# A nanobody against nitrogen fixation nifHD region GlnB-like protein 2

A lone phenylalanine, set in a loop, is the only aromatic residue in this site on nitrogen fixation nifHD region GlnB-like protein 2 from Methanobacterium ivanovii. Much of the remaining site is helical surface that mixes aliphatic and charged side chains. Every structure and every change in binding described here is computed, and none is measured in a laboratory.

Target sequence: MKEIIAIIRPNKINRTKEVLDALGFSSMTANAVFGRGRQKAIVGEVTFAIQNKDLREEEGSMRYIPKRMISLVVPDEDASLVVESIMKVNKTGQIGDGKIFVCPIEDAVRVRTKESGEDAIL

Starting nanobody: EVQLVESGGGLVQPGRSLTLSCAASGFTISDYVLGWYRQAPGKQRELVAAITKQIEIYADSVKGRFTISRDNAKNSIYLQMNSLRPEDTALYYCAARNRRDPFLSYWGQGTQVTVSS

Predicted structure:
């Protein structure tokens, strides 16, 4: 099993979800996050309050840019399909397109039933 | 019984074309995520192309050269491979994945494509 973690632009999140849903990957976690990178912040896009004091104190010296994080667990065989699908939606060639992490998952356990492996994900 | 049977592989010269076919039996392909994958020796299996009712997905390495298609009437999936390169040499697999159960997938045995200069 692989966990796919994508950190992408906020304005691409809905289209990314649509593409993944069309491929049958409806079970995903999405969170708002802040990324530090080379992309310049645009005033209208820096709208989220930073609640961590250490991060707030660095705002003037650091450029945090709002992003969305998507996480999903897929079979090993589907990792390349998911990566290419996220790339199709998110690649512009510009700084700030985001990153995709492909993380091996050793095991999964369903708390209710103690089912393990792929059976725990269904 | 569910089966996927690939055909059309072979030895070809660089720059030439091949068409891979995959005949499905025991299920109707219309509701599945259909794809072609390849595995070169010593490498992981990778996506080549996938198709649903709504979208087509291609690996960057084949975009513009390969075309995936399906024929629901023949219950078959195709891969048109143009401008073949030595790096396209691999065992090519047809796959069908159930959209309602992503961990329920069917695979063919594979067909060898060899591109030699």

Residues are numbered sequentially along each chain, not by an antibody scheme. CDR1, CDR2 and CDR3 are the nanobody's binding loops.

## Trial 1: A50V, P102S and F103L

The predicted interaction with the target is essentially unaffected by A50V, P102S and F103L. In CDR2, Val50 rests against target Leu81, which alanine only grazes. In CDR3, Ser102 gives up proline's contact with target Phe25, and Leu103 keeps only Leu122 of the broad target patch that phenylalanine covers. New salt bridges from binder Arg45 and Lys63 to target Glu77 and Glu84 may help offset these losses. The starting design stays in place.

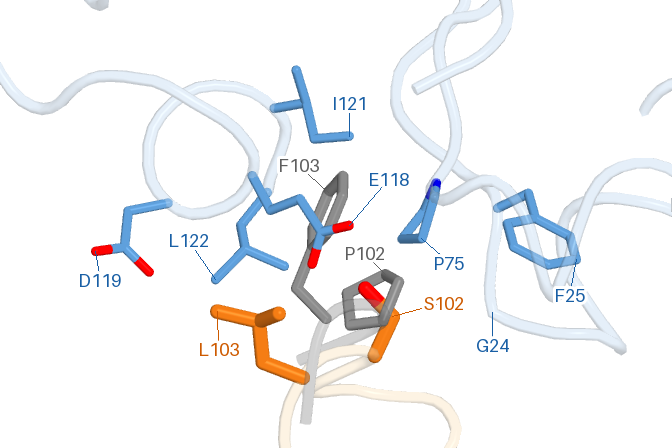
F103L and P102S near target Phe25, Pro75 and Leu122, with old side chains in gray, new ones in orange and target residues in blue. These views use one predicted model apiece and draw its polar contacts as dashes; the text follows the consensus of the predictions, so the two can differ.

## Trial 2: A50F and R99Q

Next to the starting design, the A50F and R99Q variant is predicted to bind worse, and it is set aside. It cannot be placed reliably on the target, so only the old contacts offer clues. Binder Arg99 hydrogen-bonds to the backbone of target Asp21 and Ala22, which a shorter glutamine may not reach. Phenylalanine also adds bulk beside target Leu81, and either substitution could be responsible.

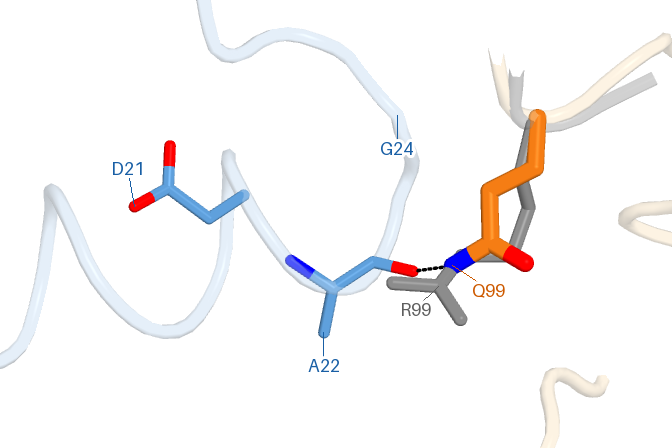
R99Q beside target Asp21, Ala22 and Gly24.

## Trial 3: I57L and Y58R

I57L and Y58R modify CDR2, and predicted affinity falls. Binder Ile57 lies along a target helix, against Leu81, Glu84, Ser85 and Lys88, while Tyr58 only brushes target Glu84. Leucine's different branching may fit that helix less well, but the variant has no dependable modelled placement and the arginine could also contribute. Neither substitution is kept.

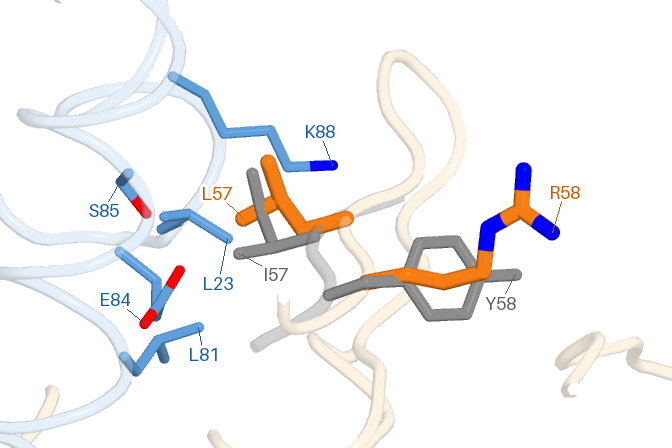
I57L and Y58R with target Leu81, Glu84, Ser85 and Lys88.

## Trial 4: T52Y, E56I and P102I

Once T52Y, E56I and P102I are introduced, the binder is predicted to hold the target far more tightly. Tyr52 leans on target Ala22, which threonine scarcely meets, although binder Gln54 and Ile55 lose their packing in that area. Ile56 makes a backbone hydrogen bond with target Lys88, where glutamate has only a passing contact. Ile102 retains target Phe25 and adds Pro75, suggesting that a larger aliphatic side chain suits this nonpolar patch.

The gain cannot be divided among the substitutions here. All three are carried forward in the best design so far.

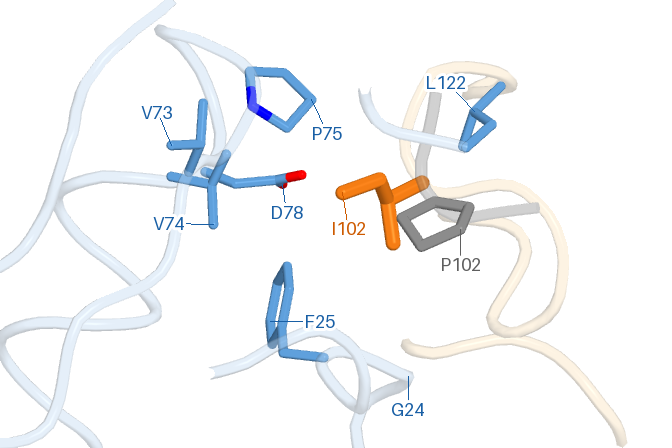
P102I among target Phe25, Val73, Pro75 and Leu122.

## Trial 5: K53D, R100S and I102P

For K53D, R100S and I102P, the computed verdict is an impaired binder, and none is retained. Binder positions 53 and 100 have no lasting target contact before or after. Pro102 leaves target Phe25 and Pro75 for Leu122, which offers one explanation. Charge offers another, since the other substitutions make the binder more negative opposite a site rich in acidic residues.

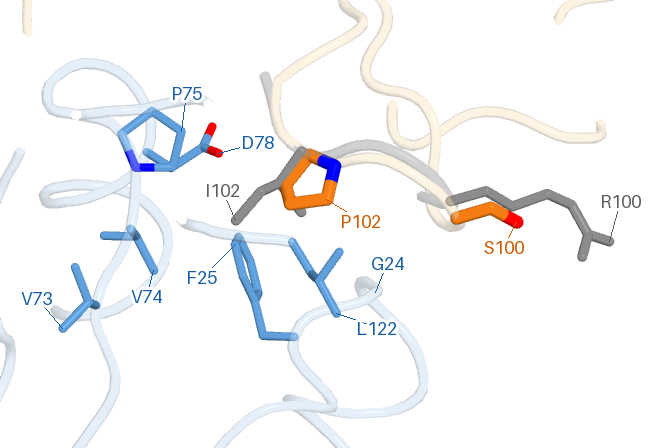
I102P and R100S, shown with target Phe25, Pro75, Asp78 and Leu122.

## Trial 6: A59H and F103N

The modelled interaction between the target and the A59H and F103N variant is about as strong as before. His59 settles against target Glu84, which alanine hardly reaches. Binder Phe103 covers target Met1, Pro75, Glu118, Ile121 and Leu122, whereas Asn103 meets only Leu122. Either the ring matters less than its footprint suggests or gains elsewhere compensate. The best design so far is unchanged.

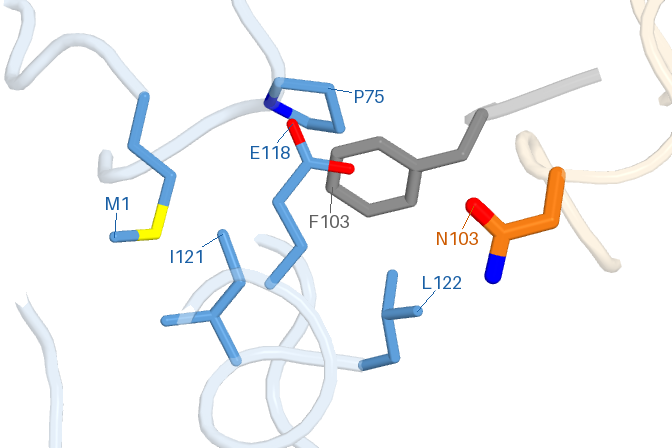
F103N with target Met1, Pro75, Glu118, Ile121 and Leu122.

## Trial 7: F103I

Next to the best design so far, the F103I variant is predicted to bind about equally well. Ile103 also keeps only target Leu122, and binder Ile102 shifts from target Phe25 to Leu122. With no second substitution to compensate, this suggests that the aromatic ring is dispensable despite its broad contact. Phe103 stays.

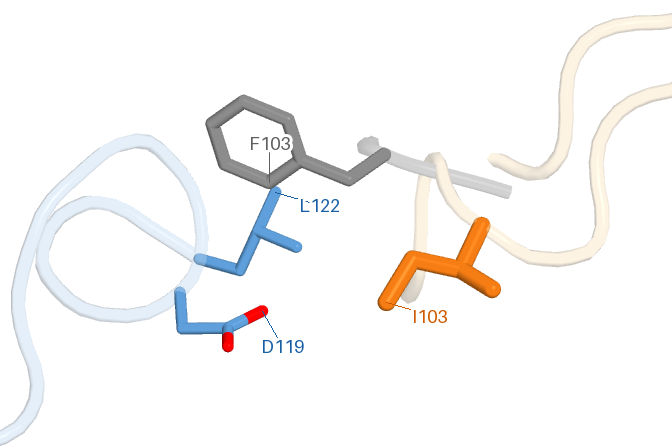
F103I near target Asp119 and Leu122, with the old binder laid onto the new pose.

## Trial 8: I57Y and S105N

With I57Y and S105N, predicted affinity falls steeply, and the pair is dropped. No trustworthy arrangement of the complex emerges. Binder Ser105 only skims target Glu77, whereas Ile57 fits closely against the helix bearing target Leu81 and Ser85, so the bulky tyrosine is the likelier cause. That agrees with trial 3, though neither trial isolates position 57.

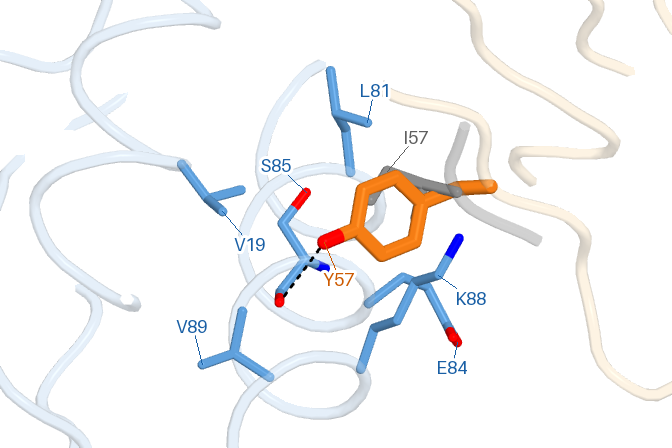
I57Y beside target Leu81, Glu84, Ser85 and Lys88.

## Trial 9: I55V and R97Q

Once it carries I55V and R97Q, the binder is expected to hold the target far more loosely, and its modelled position is uncertain. Binder Ile55 has only marginal contacts to lose. Arg97, by contrast, forms a salt bridge with target Asp78, hydrogen-bonds to the backbone of target Leu23 and lies against Phe25. Glutamine lacks both the charge and the reach, which probably accounts for the loss. The variant is not kept.

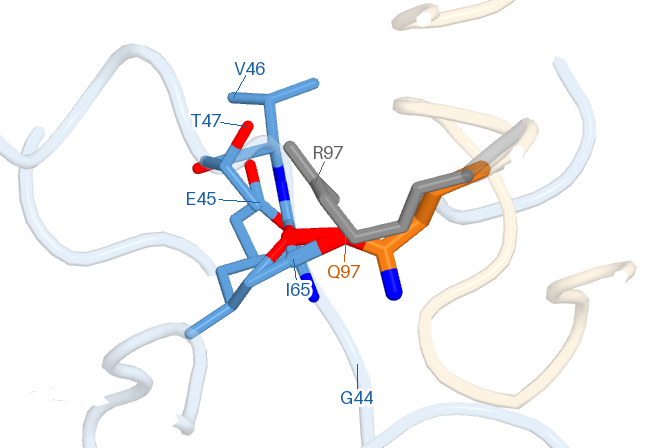
R97Q with target Gly44, Glu45, Val46, Thr47 and Ile65, with the old binder laid onto the new pose.

## Trial 10: I55V and S105H

The computed verdict on I55V and S105H is an improved binder. Where serine only grazes target Glu77, His105 rests against target Pro75 and Glu77 and hydrogen-bonds to Asp78. A flat ring with polar nitrogens plausibly suits this junction of nonpolar and acidic surface. Val55, although smaller than isoleucine, sits more firmly on target Leu23, so either substitution may contribute. Both enter the best design so far, and valine's presence here points further toward R97Q as the problem in trial 9.

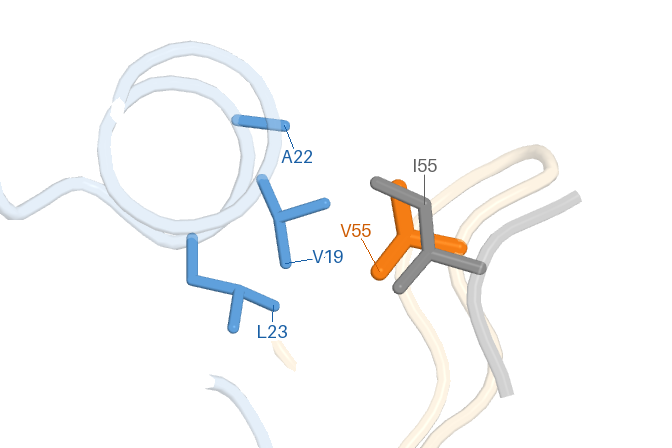
I55V beside target Val19, Ala22 and Leu23.

## Trial 11: V55Y and D101W

The predicted interaction is little affected by V55Y and D101W. Tyr55 trades valine's contact with target Leu23 for Val19 and Ala22 on the same helix. Binder Asp101 touches target Leu122, but Trp101 finds no stable partner. The added aromatic bulk brings no net benefit, and neither substitution is carried forward.

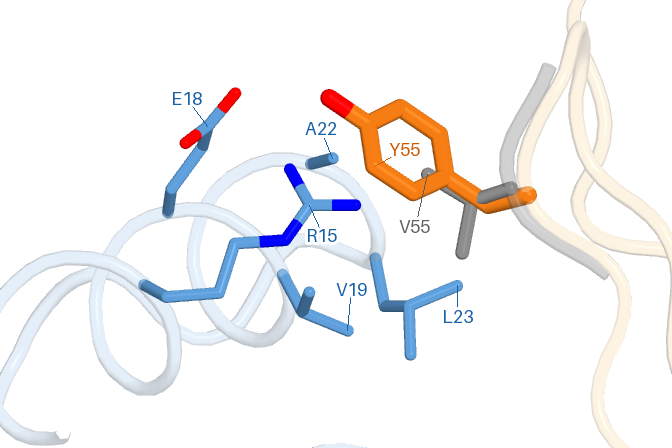
V55Y with target Arg15, Glu18, Val19, Ala22 and Leu23.

## Trial 12: Y52T

Compared with the best design so far, the Y52T variant is modelled to bind about as well. Threonine largely withdraws from target Ala22, but binder Gln54 and Val55 take up contact with it. These neighbours apparently cover for the ring, so the design does not depend on Tyr52, which nevertheless stays.

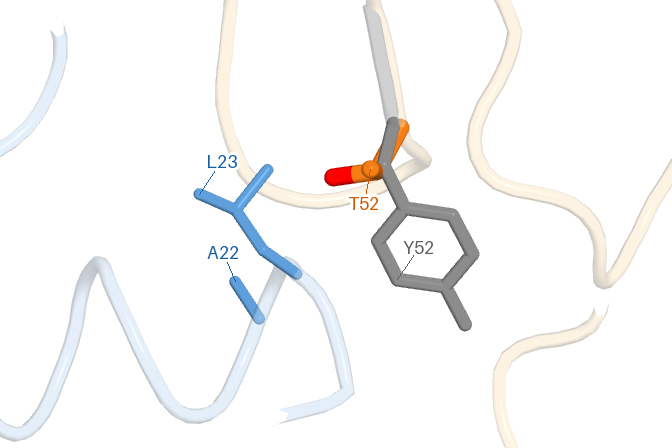
Y52T beside target Ala22 and Leu23.

## Trial 13: D101N

D101N modifies CDR3, and predicted affinity rises slightly. Aspartate and asparagine both rest on target Leu122, so the contacts do not explain the difference. Removing a negative charge near the target's C-terminus and acidic side chains may help a little. Asn101 joins the best design so far.

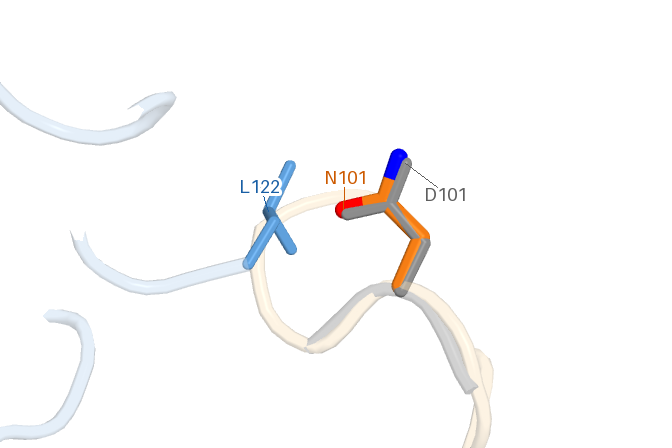
D101N next to target Leu122.

## Trial 14: I102P

Once I102P is made on its own, the binder is predicted to hold the target more loosely. Proline keeps target Pro75 but exchanges Phe25 for Leu122. Binder Arg97 and His105 also lose packing against target Asp78, and His105 against Glu77.

The Phe25 contact alone is an unlikely explanation, because trial 7 loses it without penalty. Isoleucine's bulk and freer backbone may instead seat CDR3 better as a whole. Ile102 stays, and it probably supplies part of the gain in trial 4.

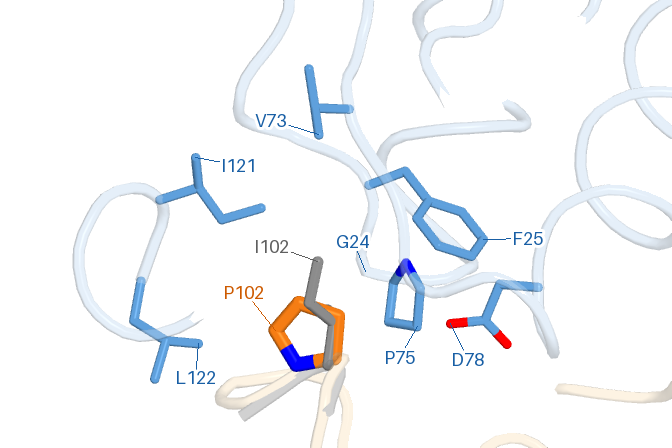
I102P among target Phe25, Pro75, Asp78 and Leu122.

## Trial 15: H105K

For H105K, the computed verdict is a severely impaired binder. Lysine remains against target Glu77 and forms a salt bridge with Asp78, but loses histidine's packing with target Pro75 and Asp78. Binder Leu47, in the framework, also loses its backbone hydrogen bond with target Ser80. A complementary charge is evidently not enough here, although these changes do not clearly explain so large a drop. His105 is retained.

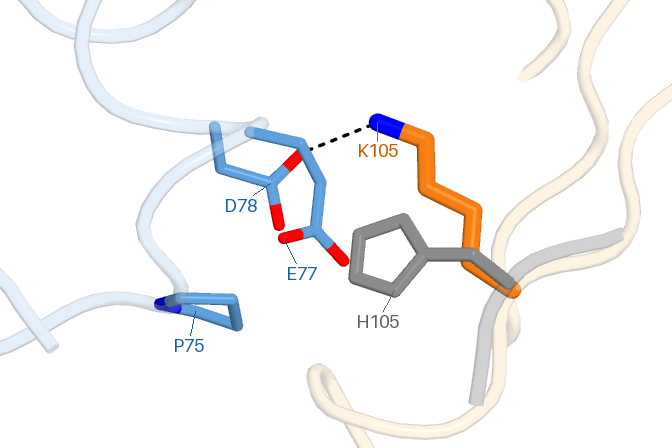
H105K with target Pro75, Glu77 and Asp78.

## Trial 16: V33I, A50F and R99N

The predicted interaction suffers greatly under V33I, A50F and R99N, and the variant is set aside. In CDR1, Ile33 meets target Leu23 just as valine does. Phe50 extends from target Leu81 to Leu23, while binder Ile57 and Val55 lose those respective contacts, which suggests crowding. Asn99 lacks arginine's hydrogen bonds to the backbone of target Asp21 and Ala22. As in trial 2, Phe50 arrives together with the loss of Arg99, so their effects cannot be separated.

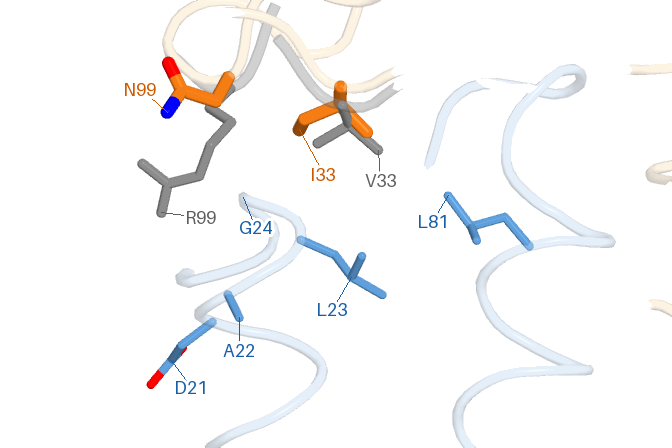
R99N and V33I with target Asp21, Ala22, Leu23, Gly24 and Leu81.

## Trial 17: Y52T and H105R

Next to the best design so far, the Y52T and H105R variant is predicted to bind about equally well. Thr52 eases off target Ala22 as binder Gln54 moves in. Arg105 lies against target Glu77 and forms a salt bridge with Asp78.

Like the lysine variant, this one loses position 105's contact with target Pro75 and the hydrogen bond to target Ser80, so those losses cannot alone explain trial 15. Arginine's flat guanidinium group may replace a histidine ring better than lysine's amine does. Neither substitution is adopted.

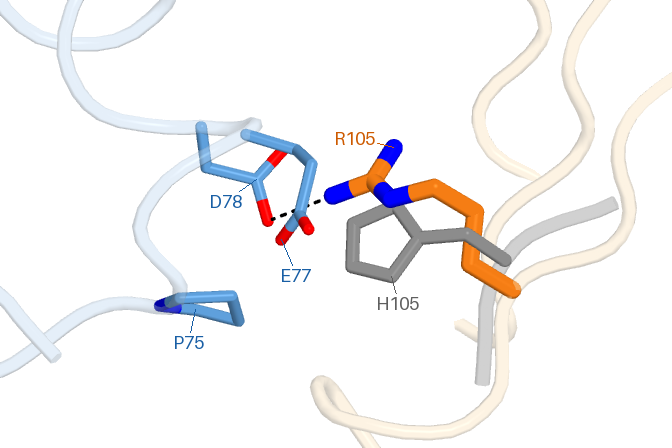
H105R with target Pro75, Glu77 and Asp78.

## Trial 18: Y52T

Y52T is made alone, now alongside Asn101, and predicted affinity holds steady. Binder Gln54 and Val55 again cover target Ala22 in place of tyrosine. The salt bridge from binder Asp60 to target Lys91 and the hydrogen bond from binder Arg99 to target Ala22 disappear without evident cost, suggesting that neither is essential. The best design so far keeps Tyr52.

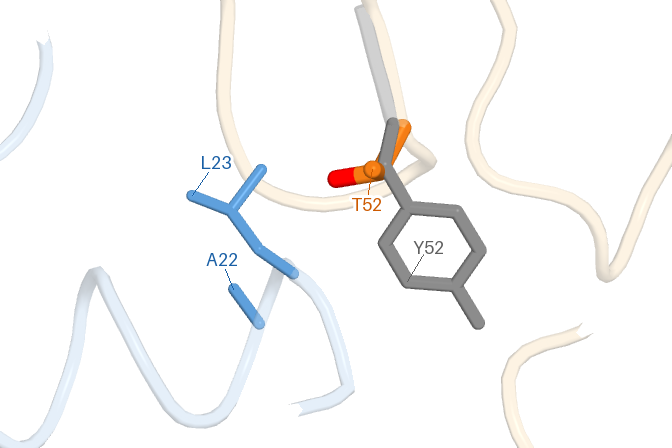
Y52T shown with target Ala22 and Leu23.

## Trial 19: F103P and H105K

With F103P and H105K in place, the binder is expected to hold the target more loosely. Pro103 keeps only target Leu122, like the other replacements at this position. Lys105 reaches target Pro75 and forms salt bridges with Glu77 and Asp78, while binder Arg97 loses its packing against target Asp78. Given trial 15, lysine is the likelier cause despite its charge pairing, though proline may also reshape the loop. Neither is kept.

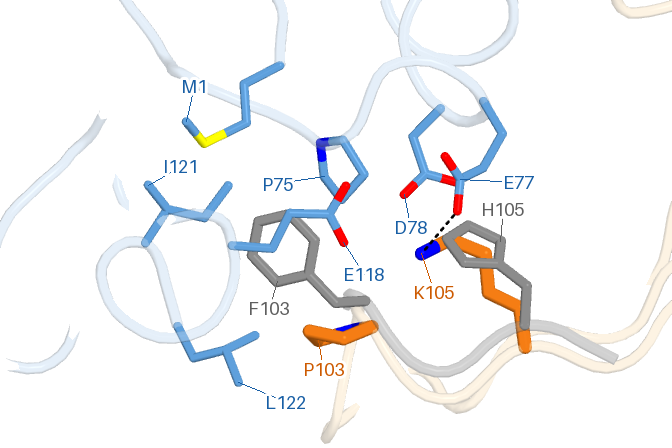
H105K and F103P among target Met1, Pro75, Glu77, Asp78 and Leu122.

## The design with T52Y, I55V, E56I, D101N, P102I and S105H

The best design overall is the variant from trial 13. It is predicted to bind far better than the starting nanobody, and its interface is modelled with confidence.

Final sequence: EVQLVESGGGLVQPGRSLTLSCAASGFTISDYVLGWYRQAPGKQRELVAAIYKQVIIYADSVKGRFTISRDNAKNSIYLQMNSLRPEDTALYYCAARNRRNIFLHYWGQGTQVTVSS

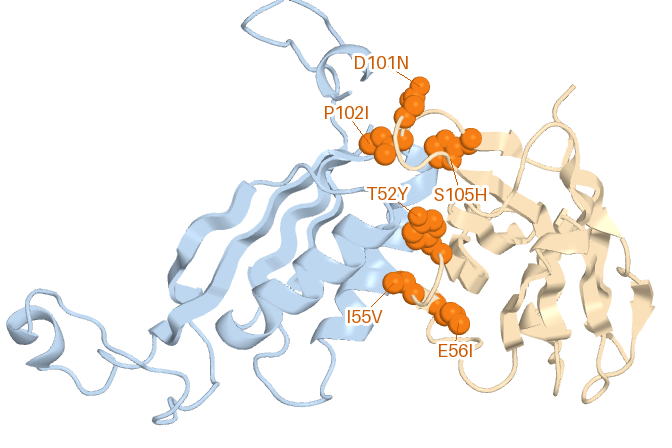
The whole final complex, with the target in pale blue, the binder in pale orange and side chains that differ from the start as orange spheres.

## What this target wants from a binder

The predictions favor a CDR3 fitted closely around target Phe25, Pro75 and Asp78. Single substitutions support isoleucine over proline at binder position 102, histidine over lysine at 105 and, slightly, asparagine over aspartate at 101. Arginine appears acceptable at 105. Long, hydrogen-bonding arginines also seem important at binder positions 97 and 99, reaching target Asp78 and the backbone from Asp21 to Leu23, though that evidence comes from combined substitutions.

Over target Leu23 and Leu81, the favored design uses aliphatic side chains: binder Val33, Leu47, Ala50, Val55 and Ile57, with Ile56 adding a backbone hydrogen bond to target Lys88. Binder positions 52 and 103 are more forgiving, and neither needs an aromatic ring.

The predictions argue most directly against Lys105 and Pro102 in the binder. They also discourage shortening Arg97 or Arg99, placing phenylalanine at 50, and replacing Ile57 with leucine or tyrosine. Although the site is acidic, they appear to favor a side chain's fit over an extra salt bridge.